# Redesigning a minibinder against a DUF2092 protein

The target is a DUF2092 domain-containing protein from Hyphomicrobiales.

Target sequence: MRSESRLATGILALALFVPAAHAEDDARAILKSMSDYLAKQQAFTATFNSDIEVVTPEMQKVQFASSGQVSVSRPDKVHAARTGGFADIEMFFDGKQMTIHAKDAKVFMQTDVPGTIDDLVSKLEADGHALPGADLILSNVYDALNAGVIDAKHIGTGVVGGVECEHLAFRNADTDWQLWVRTGPEPIPCKYVITSKAVGAAPQYTLVINSWSGGAKDDFSFAPPADSKQVDAKAMPHIDEVPEGANQ

Starting minibinder: MKFTLESLDKAKVRKKKAPNFEQDSFIYRDGDYIYILAINEYKKYYELVAFLYKREGNSLKSVAEKAVIFKKEDKDLEEVIEEIMESVN

All structures here, and all verdicts on whether a change helps binding, were computed rather than measured.

## 1. Phe51Tyr + Leu60Thr

The predicted verdict on Phe51Tyr + Leu60Thr was a setback against the starting design, which remained the reference.

On the binder's third strand, Phe51 had rested against target Lys197 and Ala198. Tyrosine kept that fit and added a hydrogen bond to the Lys197 backbone. On the fourth strand, threonine traded Leu60's packing against target Ile150 and Asp151 for hydrogen bonds. Meanwhile, binder Arg55 lost its salt bridge to Asp151, and binder Tyr53 its bond to target Arg171. The new bonds apparently did not repay such losses.

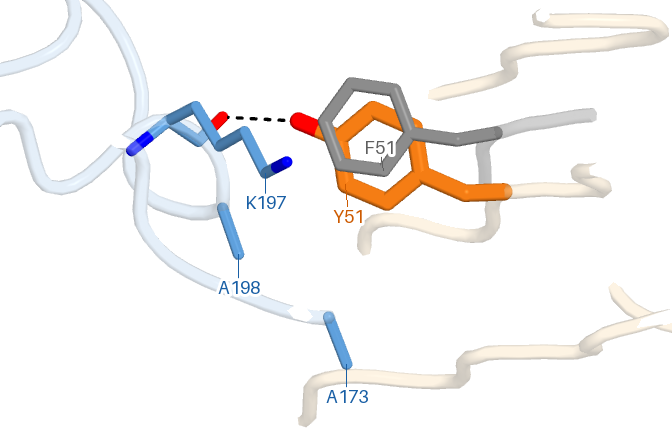
Phe51Tyr beside target Ala173, Lys197 and Ala198, with the old side chain gray, the new one orange and target residues blue. These views use one predicted model apiece and draw its polar contacts as dashes; the discussion ignores those that don't recur across predictions.

## 2. Phe21Gln + Arg55Glu

Computed against the reference, Phe21Gln + Arg55Glu was strongly negative for binding, and the model could not place the candidate reliably.

Binder Phe21, in a loop, had leaned on target Val199. Arg55, on the third strand, had bonded to the backbone of target Ile150 and paired with Asp151. Glutamate there would face a like charge, a plausible but unisolated cause.

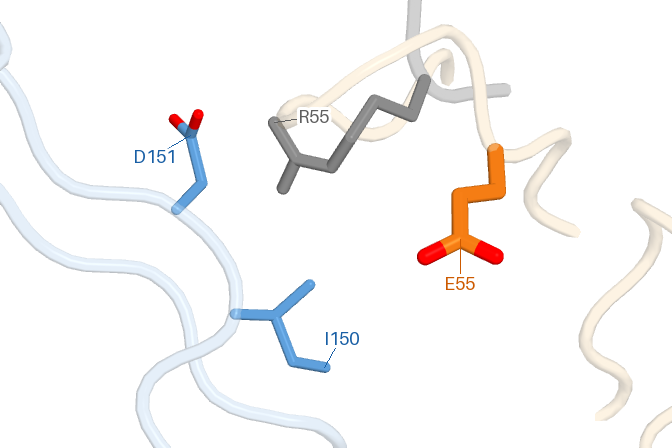
Arg55Glu with target Ile150 and Asp151.

## 3. Phe21Glu + Arg29Met

It would seem that Phe21Glu + Arg29Met left predicted affinity lower.

Glu21 gave up the contact with target Val199 and found no lasting partner. Neither did Met29, on the first strand, where arginine had only grazed target Ile150. The binder settled differently, gaining a salt bridge from its Lys17 to target Asp135 but losing the one from its Arg55 to Asp151.

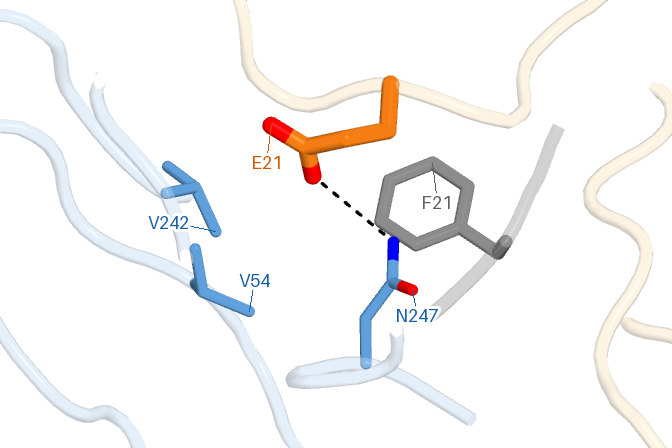
Phe21Glu with target Val54, Val242 and Asn247, the old binder laid onto the new pose.

## 4. Lys16Asp + Tyr42Leu

In summary, Lys16Asp + Tyr42Leu was a large predicted setback.

Both binder loop residues had been peripheral, Lys16 brushing target Ser196 and Tyr42 brushing Val199. Reversing a charge near a target with many acidic residues may have been costly. However, no trustworthy complex emerged, and the old contacts do not explain so large a drop.

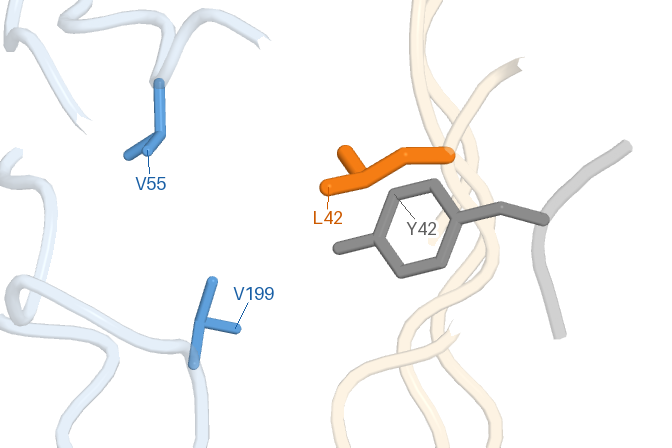
Tyr42Leu with target Val55 and Val199.

## 5. Asn20Ser + Ser25Ala

Relative to the reference, Asn20Ser + Ser25Ala was computed to be negative for binding.

Binder Asn20 had reached from its loop to hydrogen-bond with Asn247 at the target's tail. The shorter serine merely touched that residue. On the first strand, alanine lacked the hydroxyl with which Ser25 had bonded to target Asp174. Binder Tyr53 also lost its bond to target Arg171. Shedding polar contacts without replacing them probably accounted for the decline.

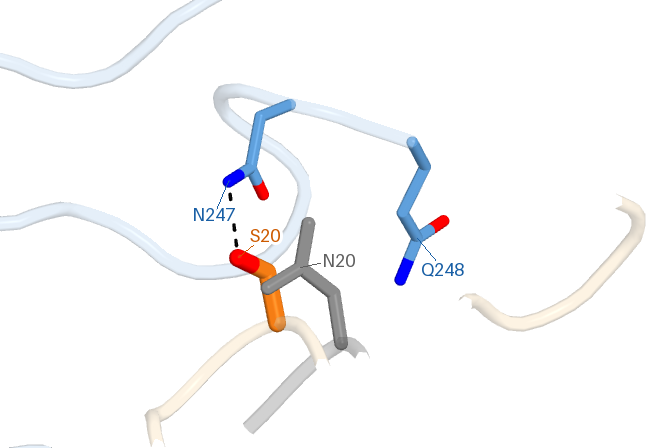
Asn20Ser with target Asn247 and Gln248.

## 6. Phe51Tyr + Arg55Phe

Phe51Tyr + Arg55Phe appeared to leave predicted affinity far lower, with no dependable binding arrangement.

Phenylalanine at binder position 55 could offer neither arginine's charge to target Asp151 nor its hydrogen bond to the Ile150 backbone. Tyr51 had been compatible with a docked complex in candidate 1, so suspicion fell mainly on the missing arginine, although the partner substitutions differed.

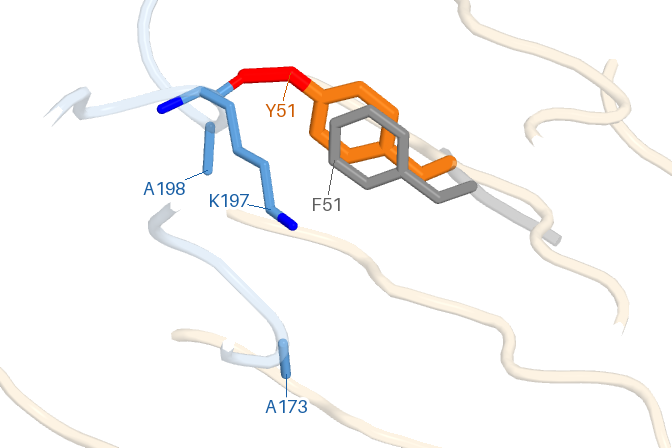
Phe51Tyr with target Ala173, Lys197 and Ala198.

## 7. Ser25Tyr + Glu47Ala

For Ser25Tyr + Glu47Ala, the prediction amounted to a setback.

Binder Tyr25 exchanged serine's bond to target Asp174 for one to the Ala173 backbone, and lay against Asp174 and Ala198. On the third strand, Glu47 had touched target Val199 and bonded to the Gly200 backbone, which alanine's methyl group could not do. The binder moved, and its Tyr53 came away from target Arg171. The added bulk seemingly could not make up for these lost anchors.

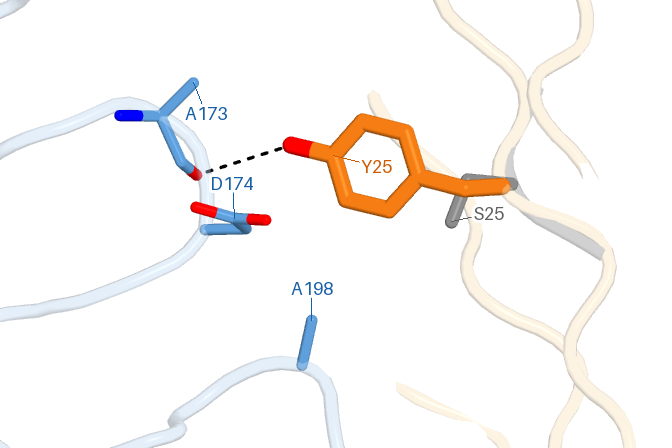
Ser25Tyr with target Ala173, Asp174 and Ala198, the old binder laid onto the new pose.

## 8. Phe21Asn + Ile69Arg

The computed comparison of Phe21Asn + Ile69Arg with the reference came out positive for binding.

Ile69, on the binder's fourth strand, had had no regular partner. Arginine lay along target Pro57 and Met59 and hydrogen-bonded to the Pro57 backbone, a good use of a long side chain with a polar tip. Asn21 abandoned target Val199 and only skimmed Asn247. As the binder repositioned, its Asn20 swapped a bond to Asn247 for bonds to target Gly245 and Gln248.

Arginine's reach was a likely contributor, though neither substitution was tested alone. Both were carried forward as the new reference.

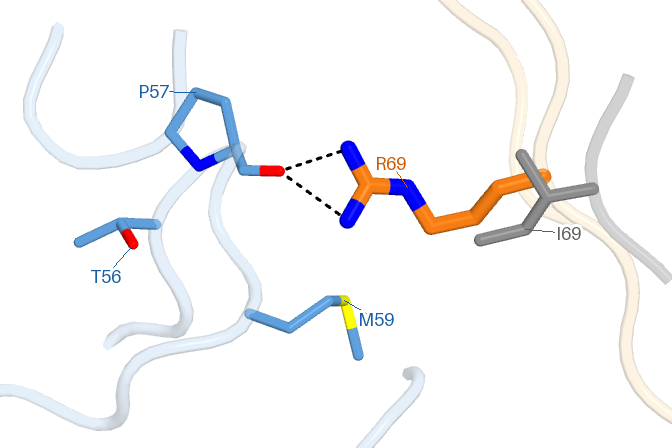
Ile69Arg with target Thr56, Pro57 and Met59.

## 9. Ser25Met + Arg55Lys

It would seem that Ser25Met + Arg55Lys lowered predicted affinity relative to this new reference.

Binder Met25 still touched target Asp174 but without serine's hydrogen bond. Lys55 preserved the positive charge, yet lost arginine's bond to the target Ile150 backbone and held no other contact. The binder also shifted. Charge alone may be insufficient here, since lysine lacks arginine's broad hydrogen-bonding head.

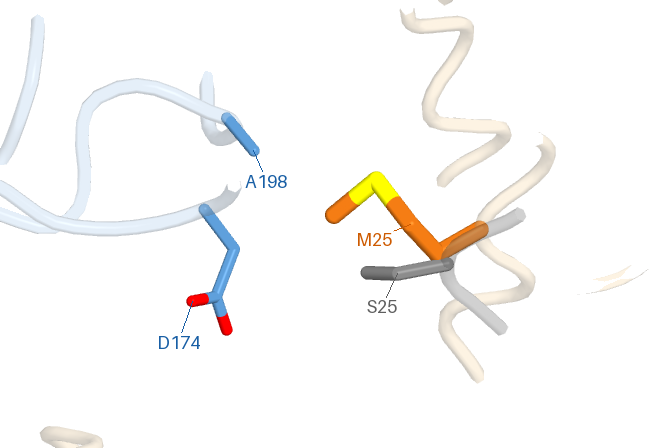
Ser25Met with target Asp174 and Ala198.

## 10. Asn21Ser + Arg29Lys

Asn21Ser + Arg29Lys came down to a neutral change in the predictions, and the reference stayed.

Binder Ser21 skimmed target Asn247 just as asparagine had, while Lys29 let go of a marginal contact with target Ile150. Conservative swaps at the rim evidently had little to disturb.

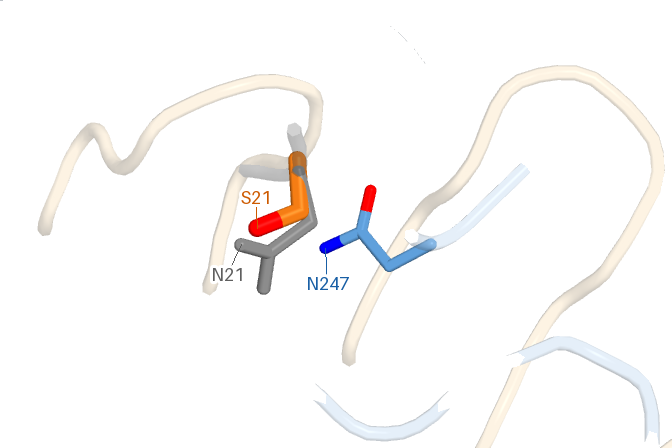
Asn21Ser with target Asn247.

## 11. Tyr45Phe + Glu47Gln

Set against the reference, Tyr45Phe + Glu47Gln was computed to be strongly negative for binding.

Tyr45, on the binder's third strand, had nestled against target Pro57 and bonded to the Asn247 backbone. Without the hydroxyl, that bond vanished and the ring hardly met Pro57. Gln47 kept the bond to target Gly200 but lacked glutamate's charge. The hydroxyl was the visible loss, though the charge may also have mattered.

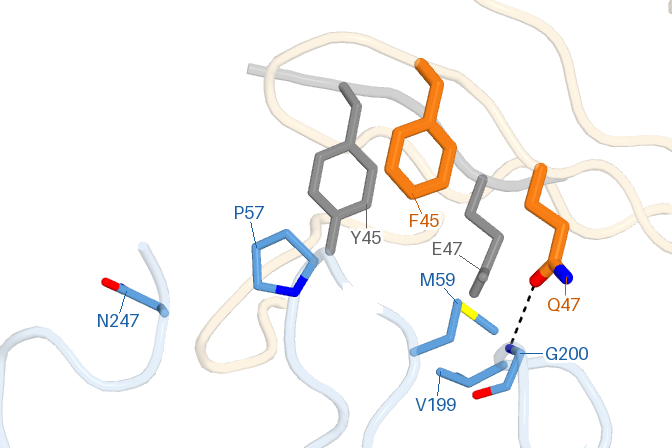
Tyr45Phe + Glu47Gln with target Pro57, Met59, Val199, Gly200 and Asn247.

## 12. Glu47Asp + Tyr53Phe

By all appearances, Glu47Asp + Tyr53Phe left predicted affinity much lower.

Binder Asp47 still bonded to target Gly200. On the same strand, Phe53 stayed against target Arg171 but forfeited tyrosine's hydrogen bonds to Arg171 and Lys197. Binder Asn20 and Tyr45 also lost bonds to the target's tail. The hydroxyl at 53 looked valuable, but the shorter acid at 47 could have shared the blame.

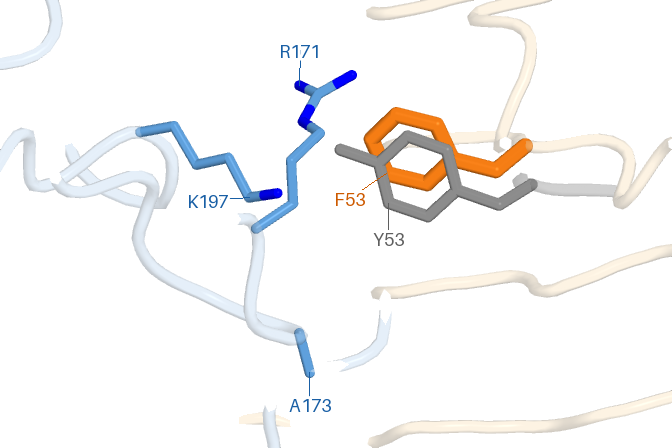
Tyr53Phe with target Arg171, Ala173 and Lys197.

## 13. Pro19Gly + Ser62Glu

The predicted verdict on Pro19Gly + Ser62Glu was an improvement.

Binder Pro19 had sat against target Asp240, whereas glycine only brushed Glu53 and Pro203. Position 62, on the fourth strand, made no sustained contact either way. The real differences lay elsewhere. The binder resettled, and its Arg14 gained a backbone hydrogen bond with target Asp174 and lay against Thr175 and Trp177. Binder Asn20 released the target's tail, and Ser25 lost its bond to Asp174.

Replacing rigid proline with flexible glycine may have let the loop find a better seat, though a contribution from Glu62 could not be excluded. Both substitutions joined the reference.

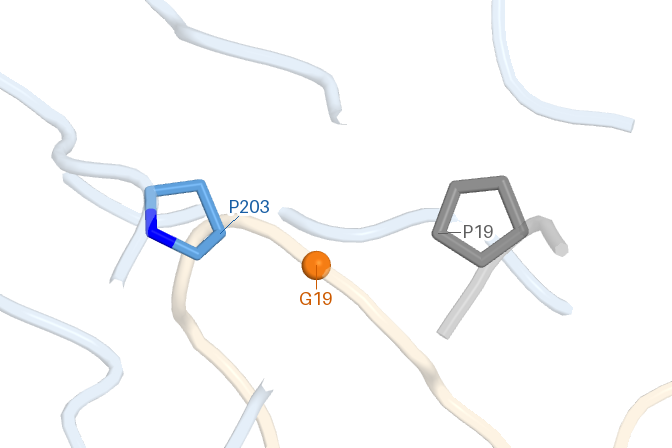
Pro19Gly with target Pro203, the old binder laid onto the new pose.

## 14. Arg29Met + Lys43His

Computed against the updated reference, Arg29Met + Lys43His was sharply negative for binding.

Binder Met29 grazed target Ile150 as arginine had, and His43, in a loop, gained only a glancing contact with target Gln248. These contacts did not explain the drop. Farther away, binder Arg14 lost its hold on target Asp174, Thr175 and Trp177, and binder Lys16 moved against Trp177. Removing positive charge may have unsettled that loop indirectly.

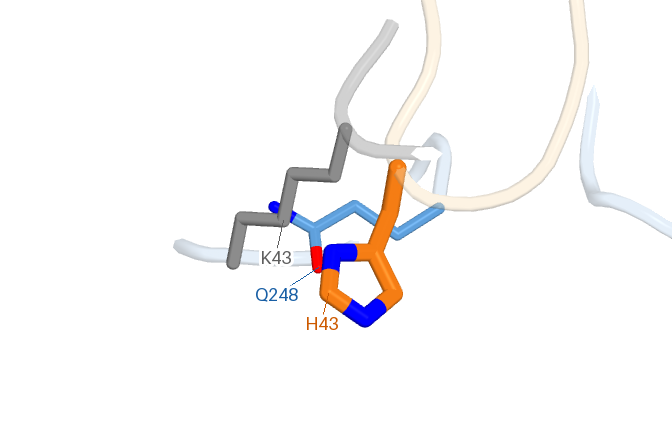
Lys43His with target Gln248.

## 15. Arg14Glu + Gln23Arg

It would seem that Arg14Glu + Gln23Arg left predicted affinity below that of the reference.

Binder Arg14 had formed a salt bridge with target Asp135, bonded to Tyr192 and stretched across Thr175, Trp177 and Ile194. Glutamate lost these contacts and sat near the like-charged Asp174. On the first strand, Arg23 traded glutamine's bond to the target Ala198 backbone for a salt bridge with Asp174. The binder shifted, and its Lys16 replaced Lys17 at Asp174. The new pairings probably could not offset losing so well-seated an arginine.

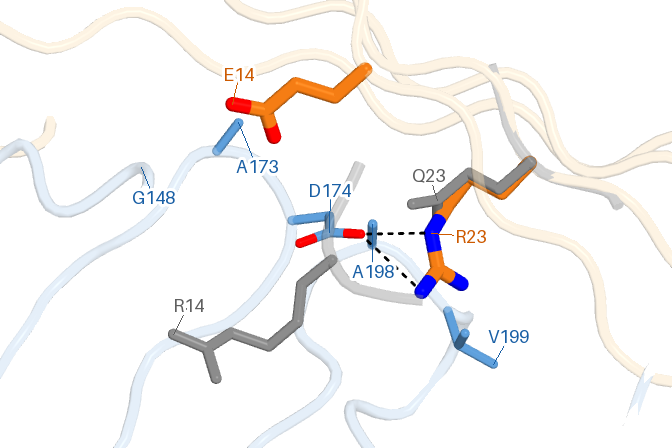
Arg14Glu + Gln23Arg with target Gly148, Ala173, Asp174, Ala198 and Val199, the old binder laid onto the new pose.

## What this target wants

The best design was candidate 13, carrying Pro19Gly + Phe21Asn + Ser62Glu + Ile69Arg. It was predicted to bind far better than the start, with a confidently modelled interface.

Final sequence: MKFTLESLDKAKVRKKKAGNNEQDSFIYRDGDYIYILAINEYKKYYELVAFLYKREGNSLKEVAEKAVRFKKEDKDLEEVIEEIMESVN

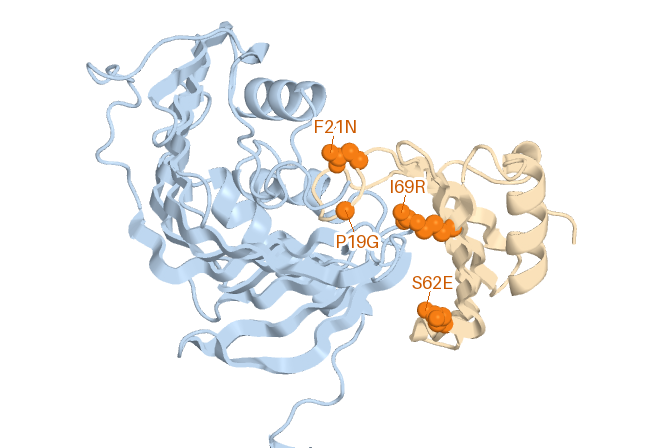
The whole final complex, target pale blue and binder pale orange, with side chains that differ from the start as orange spheres.

The predictions favored long, positive side chains in the binder's loop. Arg14 paired with target Asp135, Lys16 with Glu125 and Asp135, and Lys17 with Asp174. Glycine at 19 accompanied this arrangement, and a small polar residue sufficed at 21.

On the binder's strands, they favored hydrophobic residues at Ile36, Val49 and Phe51, covering target Ala173, Ala198 and Lys197, and at Leu60, against Ile150. Around these, binder Gln23, Asn40 and Glu47 bonded to the target backbone at Ala198 and Gly200. Tyr53 supplied a ring for target Arg171 and a hydroxyl for Lys197, while Arg55 held Ile150 and Asp151. Binder Arg69 arrived with a predicted gain but was not among the final design's main contacts.

The predictions argued against acids at binder positions 14, 16 and 55, and against stripping the hydroxyl from Tyr45 or Tyr53. Every replacement of Ser25, Glu47 or Arg55 also came with a predicted loss, as did methionine at 29. Because substitutions always came in pairs, these preferences remain inferences about any single position.